A binder for this site on the gene transfer agent protein from Sphingomonadales must cover a surface made mostly of β-strands, where nonpolar side chains lie among small polar and acidic ones. The chemical problem is to bury the nonpolar patches without stranding polar groups that have lost their water.

Target sequence: MSDFVDLFTPSQDAVIAKLKAGVPPALGSVHQHVKQDTQPPFVMVGSIDAANEGSKGAQAENMTVELHFVTRGPSRAPLMALMHAARVCLEGAALEADGIAFQRPIYLGATVSNAGADGVTYAGISTFEFIAEPA

Starting nanobody (VHH): QVQLVESGGGLVQPGGSLRLSCAASGFTFRNHSMTWVRQAPGKGPEWIATILVLGYLMYADSTKGRFTISRDNAKNTLYLQMTSLKPEDTALYYCARGYSRDGDKTRILYRGPGTQVTVSS

The two are predicted to dock like this:
């Protein structure tokens, strides 16, 4: 029976740690999990997907992480500033977790929305990928 | 096994309305953003709308104001309400798990086989 290592939890935790260290609190709060009453501005981890990159006997997975961004206000500029701050601190960063080796994250891209139905809520998504493996 | 199955397409006159559904199974639906994409004959895929985990909405400019994305996490179902339909809305409409920017295929996406929408007199 193979003993594979959970790569999802350490990947999420490592990303959150980098965002908390690098995103100025004035731009938004950083969340692993957002409750219904969490107020913008914030960035959260939306989903994590993994694709097998390993070989027989050597676990490695290409992790893809969505970040979700929400701001509220009269313009979209704060959303884009928050998204930029997250990119700056995460792209190419040295991710860390006990027993896990990470390649540095690659920025895959992002999309921003126009204001939502209330005229003041703006949302965005960015996506990063990196290879994770047991160390 | 992740499965996404679209339904609700059909032939409709200009100015008409349709509601598309996407039944999801094989994953924890409420933990994922969900997306509608369409592809018209001879064109590349076009992103329509995404609904985030907490229900925040993102729309393409081409369909803003006419299309509404929604989800029902209790039924594991994604919806697209389309109104004021135009002939240029004729396309195969897919739902997808996650986000796919303008048909970017650099990461693995789960999507369904699609449902055809045809708008003509």
């Amino acid at each position: 029976m193979s003993d594979f290592v959970d790569l999802f939890t350490p990947s999420q935790d490592a990303v959150i740690a980098k965002l908390k260290a690098g995103v100025p609190p004035a731009l938004g709060s950083v969340h692993q999990h957002v409750k219904q009453d969490t107020q913008p501005p914030f960035v959260m981890v939306g989903s994590i997907d993994a694709a097998n990159e390993g070989s027989k006997g050597a676990q490695a997975e290409n992790m893809t992480v969505e970040l979700h961004f929400v701001t509220r206000g009269p313009s979209r500029a704060p959303l884009m500033a928050l998204m930029h701050a997250a990119r700056v601190c995460l792209e190419g960063a040295a991710l860390e977790a006990d027993g896990i080796a990470f390649q540095r994250p690659i920025y895959l891209g992002a999309t921003v929305s126009n204001a939502g139905a209330d005229g003041v809520t703006y949302a965005g998504i960015s996506t990063f990928e990196f290879i994770a493996e047991p160390a | 096994q992740v499965q996404l199955v679209e339904s609700g397409g059909g032939l409709v006159q200009p100015g008409g309305s349709l509601r598309l559904s996407c039944a999801a199974s094989g994953f924890t639906f409420r933990n994922h953003s969900m997306t509608w994409v369409r592809q018209a004959p001879g064109k590349g895929p076009e992103w329509i709308a995404t609904i985030l985990v907490l229900g925040y909405l993102m729309y393409a400019d081409s369909t803003k104001g006419r299309f509404t994305i929604s989800r029902d996490n209790a039924k594991n179902t994604l919806y697209l309400q389309m109104t004021s339909l135009k002939p240029e809305d004729t396309a195969l409409y897919y739902c997808a798990r996650g986000y796919s920017r303008d048909g970017d295929k650099t990461r693995i996406l789960y999507r369904g086989p699609g449902t055809q929408v045809t708008v003509s007199s």

All structures and binding outcomes here were predicted by computation rather than measured. Numbering is sequential along each chain and follows no antibody scheme. Every change was made in the binder, on the running best, which was initially the starting design.

## Mutant 1

Ser33Thr/Leu52Phe replaced a CDR1 serine hydrogen-bonded to target Glu66 and a CDR2 leucine resting against target His68 and Ile125. The mutant was predicted to be a far poorer binder than the running best. No reliable complex emerged; added bulk at either position may have crowded the strands.

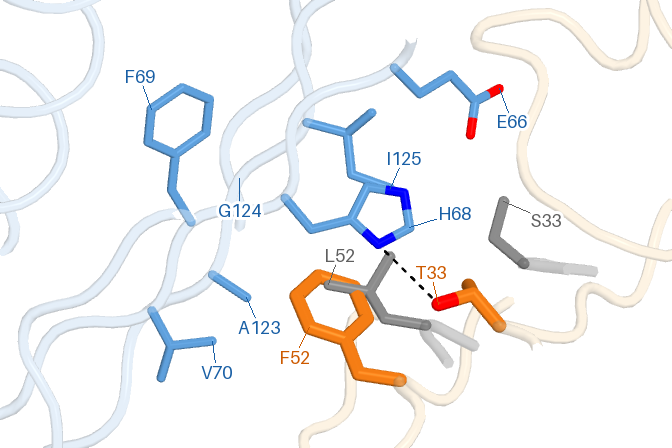
Ser33Thr/Leu52Phe near target Glu66, His68 and Ile125, with old side chains gray, new ones orange and target residues blue. Here and below, any dashes link polar atoms that lie close in one sampled model; a bond that most other predictions lack is treated as absent in the text.

## Mutant 2

His32Arg/Met58Asn altered a CDR1 histidine that grazed target Ser47 and Asp49, and a CDR2 methionine lying across target Thr111–Ser113 and Ala123–Ile125. This variant was expected to bind far more weakly than the running best. Its placement was uncertain. Short, polar asparagine plausibly suited the methionine's site poorly, although the arginine may have contributed.

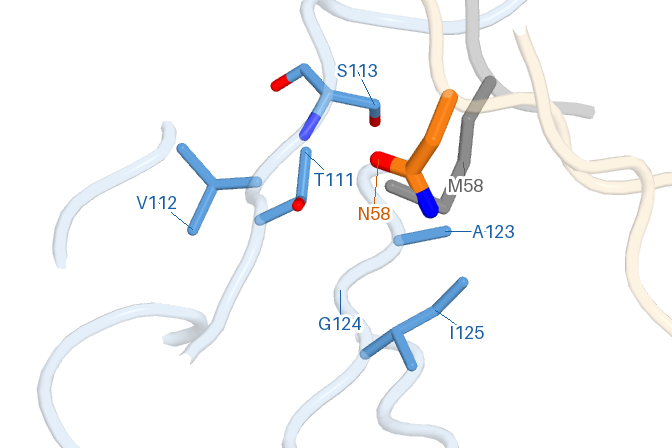
Met58Asn beside target Thr111–Ser113 and Ala123–Ile125.

## Mutant 3

Ser33Tyr/Tyr56Ile exchanged the serine bonded to target Glu66 and a CDR2 tyrosine covering target Phe42, Val70 and Thr121. Against the running best, the prediction was much worse. No dependable binding geometry was found, perhaps through crowding at position 33, loss of the ring at 56, or both.

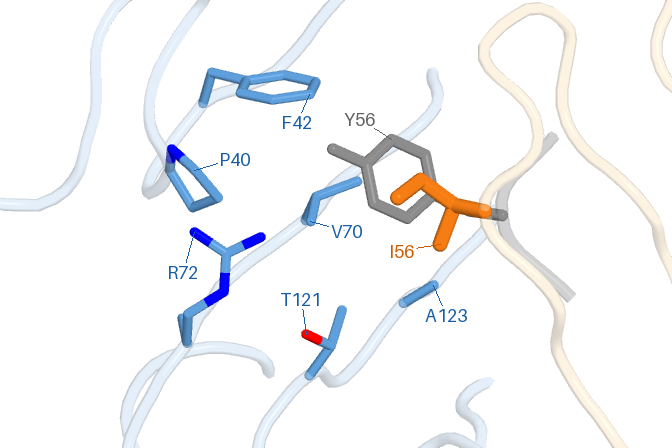
Tyr56Ile with target Phe42, Val70 and Thr121.

## Mutant 4

Ser100Thr added a methyl group to a CDR3 residue without persistent target contact. Predicted affinity stayed about level with the running best, and the change was not kept. Thr100 likewise stayed clear of the target, which probably explained the tie. Binder Lys64 gained a hydrogen bond to the backbone of target Ala115, without evident benefit.

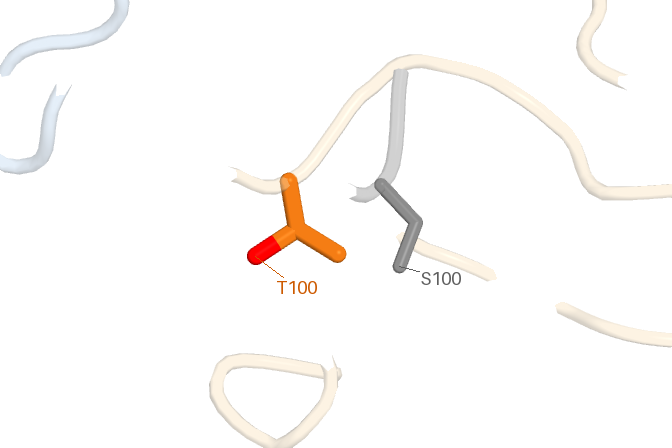
Ser100Thr, with no target residue near enough to be drawn.

## Mutant 5

Leu52Pro/Arg107Leu replaced the leucine on target His68 and Ile125 and a CDR3 arginine that brushed target Thr64. The model indicated a far poorer binder than the running best and could not place it reliably. Proline may have distorted CDR2, but its effect was inseparable from the arginine's removal.

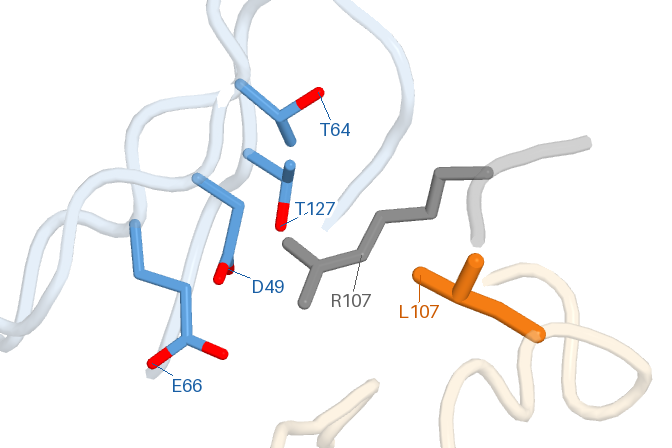
Arg107Leu, laid onto the earlier design's pose, near target Asp49, Thr64, Glu66 and Thr127.

## Mutant 6

Tyr56Phe/Ile108Thr took the hydroxyl from the ring on target Phe42, Val70 and Thr121, and altered a CDR3 residue with no lasting contact. Binding was expected to be weaker than for the running best. Phe56 retained target Val70 and Thr121 but lost Phe42, while Thr108 remained unengaged. Reduced ring packing or an indirect effect on CDR3 could have been responsible.

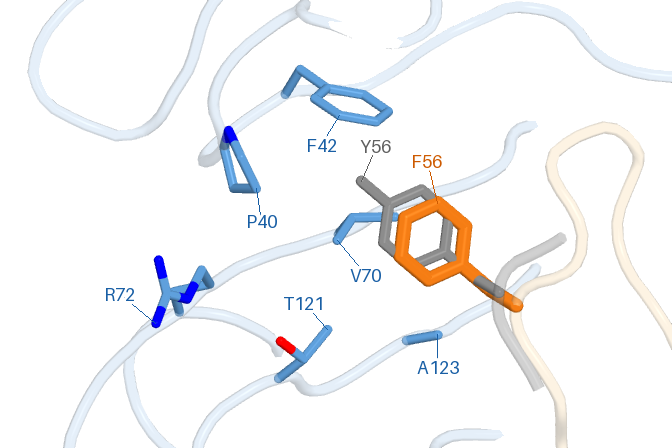
Tyr56Phe among target Pro40, Phe42, Val70 and Thr121.

## Mutant 7

Tyr56Val/Tyr99Ala removed the same CDR2 ring and a CDR3 tyrosine that lay against target Thr111 and Ile125, hydrogen-bonding to Thr111 and, through backbone, to Glu66. The computed result was far worse than the running best. No credible complex formed, possibly because the smaller side chains left too little surface buried.

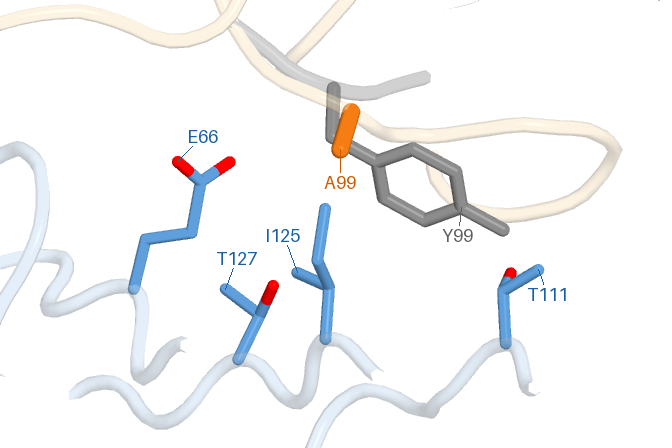
Tyr99Ala with target Glu66, Thr111, Ile125 and Thr127.

## Mutant 8

Met58Trp enlarged the residue spanning target Thr111–Ser113 and Ala123–Ile125. Predicted affinity sank far below that of the running best. The mutant had no well-defined position on the target, suggesting that a rigid indole could not fit where flexible methionine followed the strands.

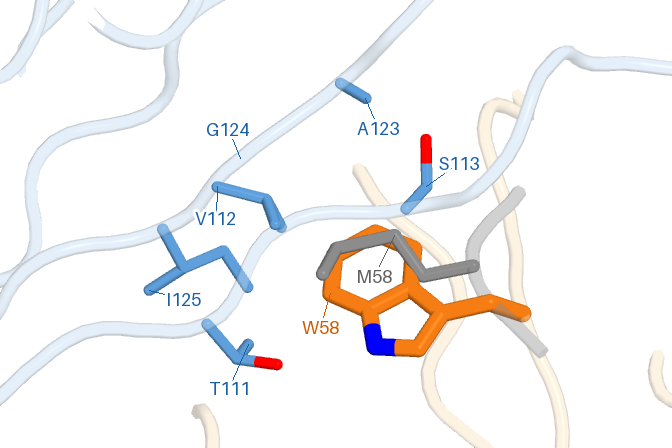
Met58Trp beside target Thr111–Ser113 and Ala123–Ile125.

## Mutant 9

Tyr99Leu put an aliphatic side chain in place of the ring that covered target Thr111 and Ile125 and hydrogen-bonded to Thr111. It was predicted to be a better binder than the running best and was carried forward. Leu99 gave up that hydrogen bond, kept the packing and the backbone bond to target Glu66, and added another backbone bond to target Thr127. Binder Arg101 now met target Ala110, and binder Gly103 paired backbone to backbone with target Leu108. Leucine apparently let CDR3 settle closer while preserving nonpolar cover.

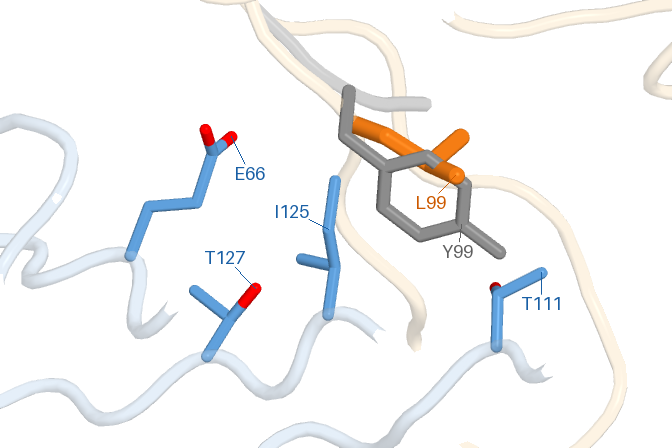
Tyr99Leu with target Glu66, Thr111, Ile125 and Thr127.

## Mutant 10

Val53Ile/Leu54Ala lengthened a CDR2 valine that only skimmed target His68 and shortened its neighbor, which leaned on target Val34. The variant was expected to bind more tightly than the running best, and both changes joined Tyr99Leu. Ile53 packed against target Gly46 and His68, whereas Ala54 scarcely reached Val34. Isoleucine may have filled the space over the glycine, though neither change was tested alone.

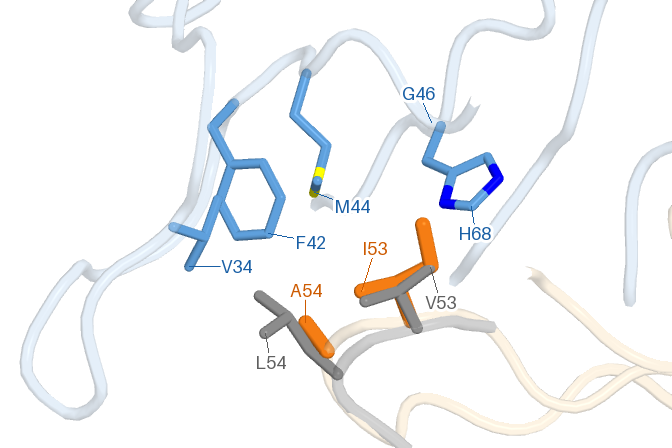
Val53Ile/Leu54Ala near target Val34, Met44, Gly46 and His68.

## Mutant 11

His32Tyr/Tyr56Phe changed the histidine bordering target Ser47 and Asp49 and the tyrosine on target Phe42, Val70 and Thr121. Relative to the running best, the prediction was worse. Tyr32 rested on target Ser47 and Phe56 kept the ring's partners, but binder Tyr59 lost a backbone hydrogen bond to target Ser113, and binder Ser100 left target Thr127, which it touched in the running best. These distant losses may have mattered; the local contacts offered no explanation.

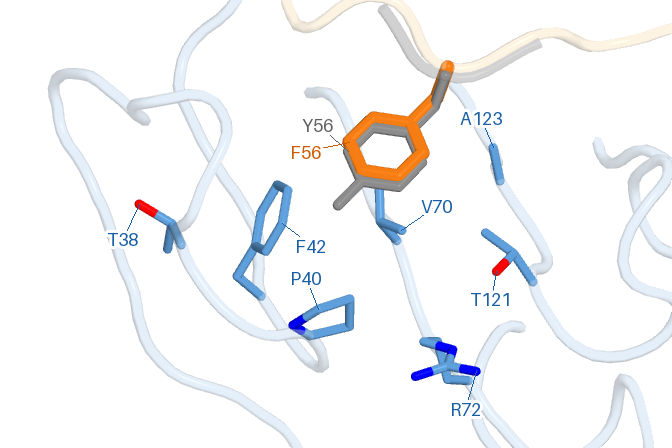
Tyr56Phe with target Thr38, Phe42, Val70 and Thr121.

## Mutant 12

Tyr56Leu/Arg101Val replaced that tyrosine again, along with a CDR3 arginine lying over target Gly109 and Ala110. Modelled affinity fell far below that of the running best. No trustworthy arrangement was obtained. Leucine may have substituted poorly for a flat ring, or valine may have lacked arginine's reach.

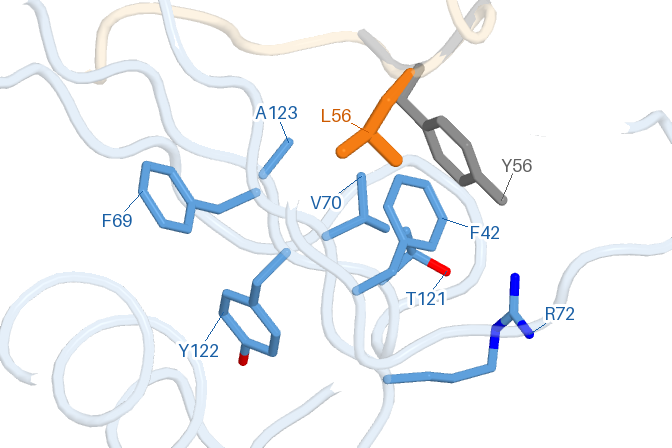
Tyr56Leu, laid onto the earlier design's pose, near target Phe42, Val70 and Thr121.

## Mutant 13

Tyr56Phe/Arg101Gln altered the same residues, which covered the target's Phe42 patch and Gly109–Ala110, respectively. The mutant was predicted to be a much poorer binder than the running best. Phe56 preserved its packing, while Gln101 kept target Gly109, lost Ala110 and hydrogen-bonded to Thr111. Binder His32 and Ile53 gained contact with target Ser47 and Met44, respectively, but binder Tyr59 lost its bond to target Ser113. The new contacts apparently could not offset the missing hydroxyl, the missing arginine, or both.

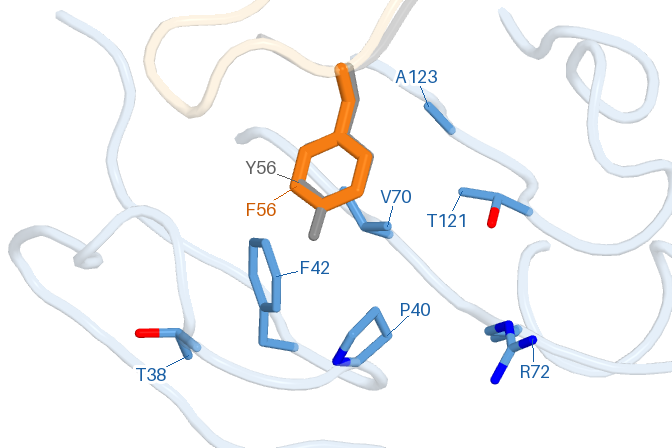
Tyr56Phe with target Phe42, Val70, Arg72 and Thr121.

## Mutant 14

Arg107Asp reversed the charge of a CDR3 residue that by now formed a salt bridge with target Glu129. Far weaker binding was expected than for the running best. Asp107 made no stable contact, and binder Tyr59, Ser100 and Arg101 lost their links to target Ser113, Thr127 and Ala110, respectively. Exchanging attraction for repulsion probably loosened the wider interface.

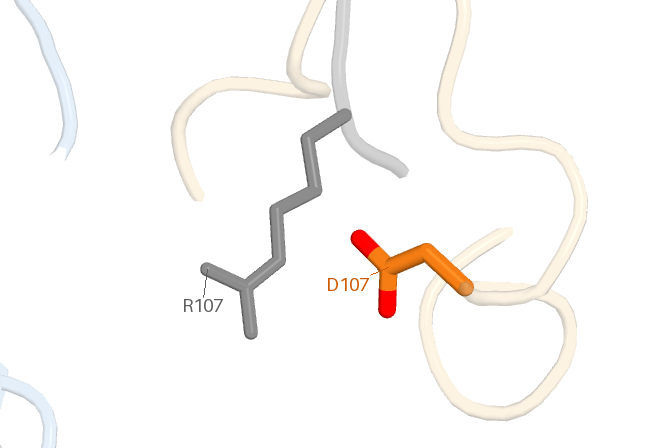
Arg107Asp, with the old binder laid onto the new pose and no target residue close enough to be drawn.

## Mutant 15

Arg101Gln/Arg107Tyr neutralized the arginines facing target Gly109–Ala110 and Glu129. The computed outcome was much worse than the running best. Gln101 touched and hydrogen-bonded to target Thr111, but Tyr107 found no steady partner. Binder Ile53 gained target Met44, while binder Ser100 lost target Thr127. The missing salt bridge was a plausible cause, although Gln101 may have shared responsibility.

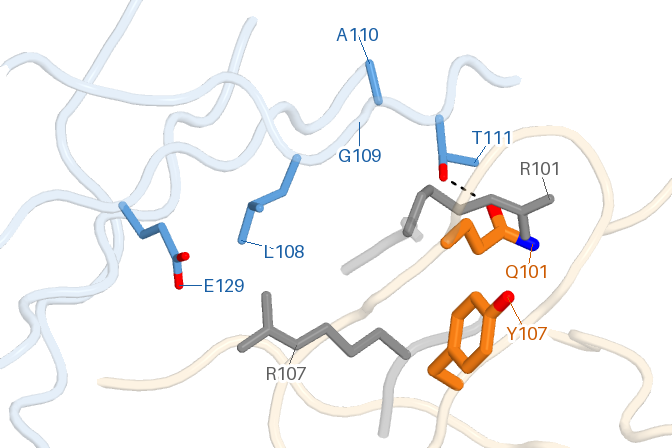
Arg101Gln/Arg107Tyr with target Leu108–Thr111 and Glu129.

## Mutant 16

Arg30Ser/Ser33Ala changed a CDR1 arginine without sustained target contact and the serine hydrogen-bonded to target Glu66. Predicted affinity dropped below that of the running best. Ser30 remained unengaged, Ala33 only brushed target Glu66 and His68, and binder Ser100 lost target Thr127. Depriving the carboxylate of its hydroxyl partner was a likely reason, though an effect of Arg30Ser could not be excluded.

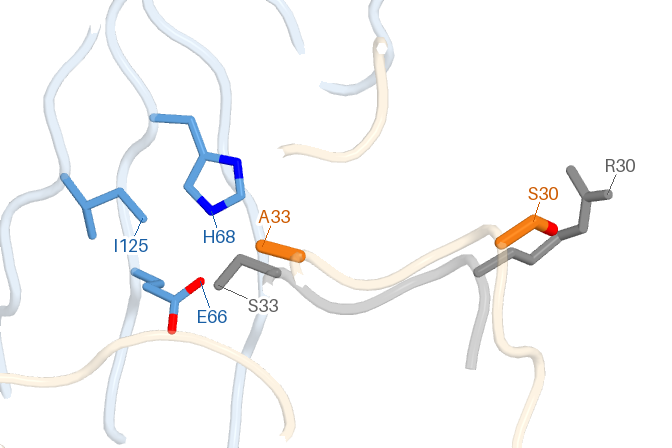
Arg30Ser/Ser33Ala near target Glu66, His68 and Ile125.

## Final design and site preferences

The best design overall carried Val53Ile/Leu54Ala/Tyr99Leu. It was predicted to bind far better than the starting nanobody, with moderate confidence in its modelled interface.

Final sequence: QVQLVESGGGLVQPGGSLRLSCAASGFTFRNHSMTWVRQAPGKGPEWIATILIAGYLMYADSTKGRFTISRDNAKNTLYLQMTSLKPEDTALYYCARGLSRDGDKTRILYRGPGTQVTVSS

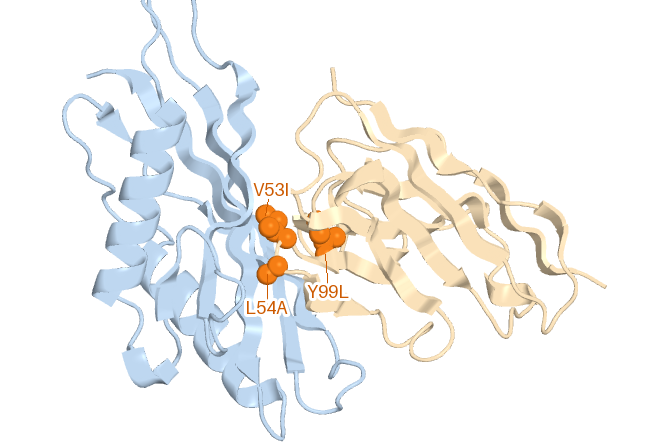
The whole final complex, with the target pale blue, the binder pale orange and side chains differing from the start as orange spheres.

The predictions favored a closely fitted, largely nonpolar CDR2: Leu52 and Ile53 around target His68, accompanied by Ala54; Tyr56 over target Phe42, Val70 and Thr121; and flexible Met58 across the strands. In CDR3 they favored leucine over tyrosine at 99, against target Thr111 and Ile125, and long Arg101 over target Gly109 and Ala110. The target's acids had matching partners, with binder Ser33 at Glu66, Arg107 at Glu129 and the unvaried Arg97 at Asp49. Framework Trp47 and Asp61, also unvaried, met target Thr111 and Asn114.

The clearest things to avoid, by prediction, were tryptophan's bulk at binder position 58 and a negative charge at 107. Every mutant replacing binder Ser33, Leu52, Tyr56 or Arg101 also fared worse, although always with a second change, so the case for keeping each was less direct.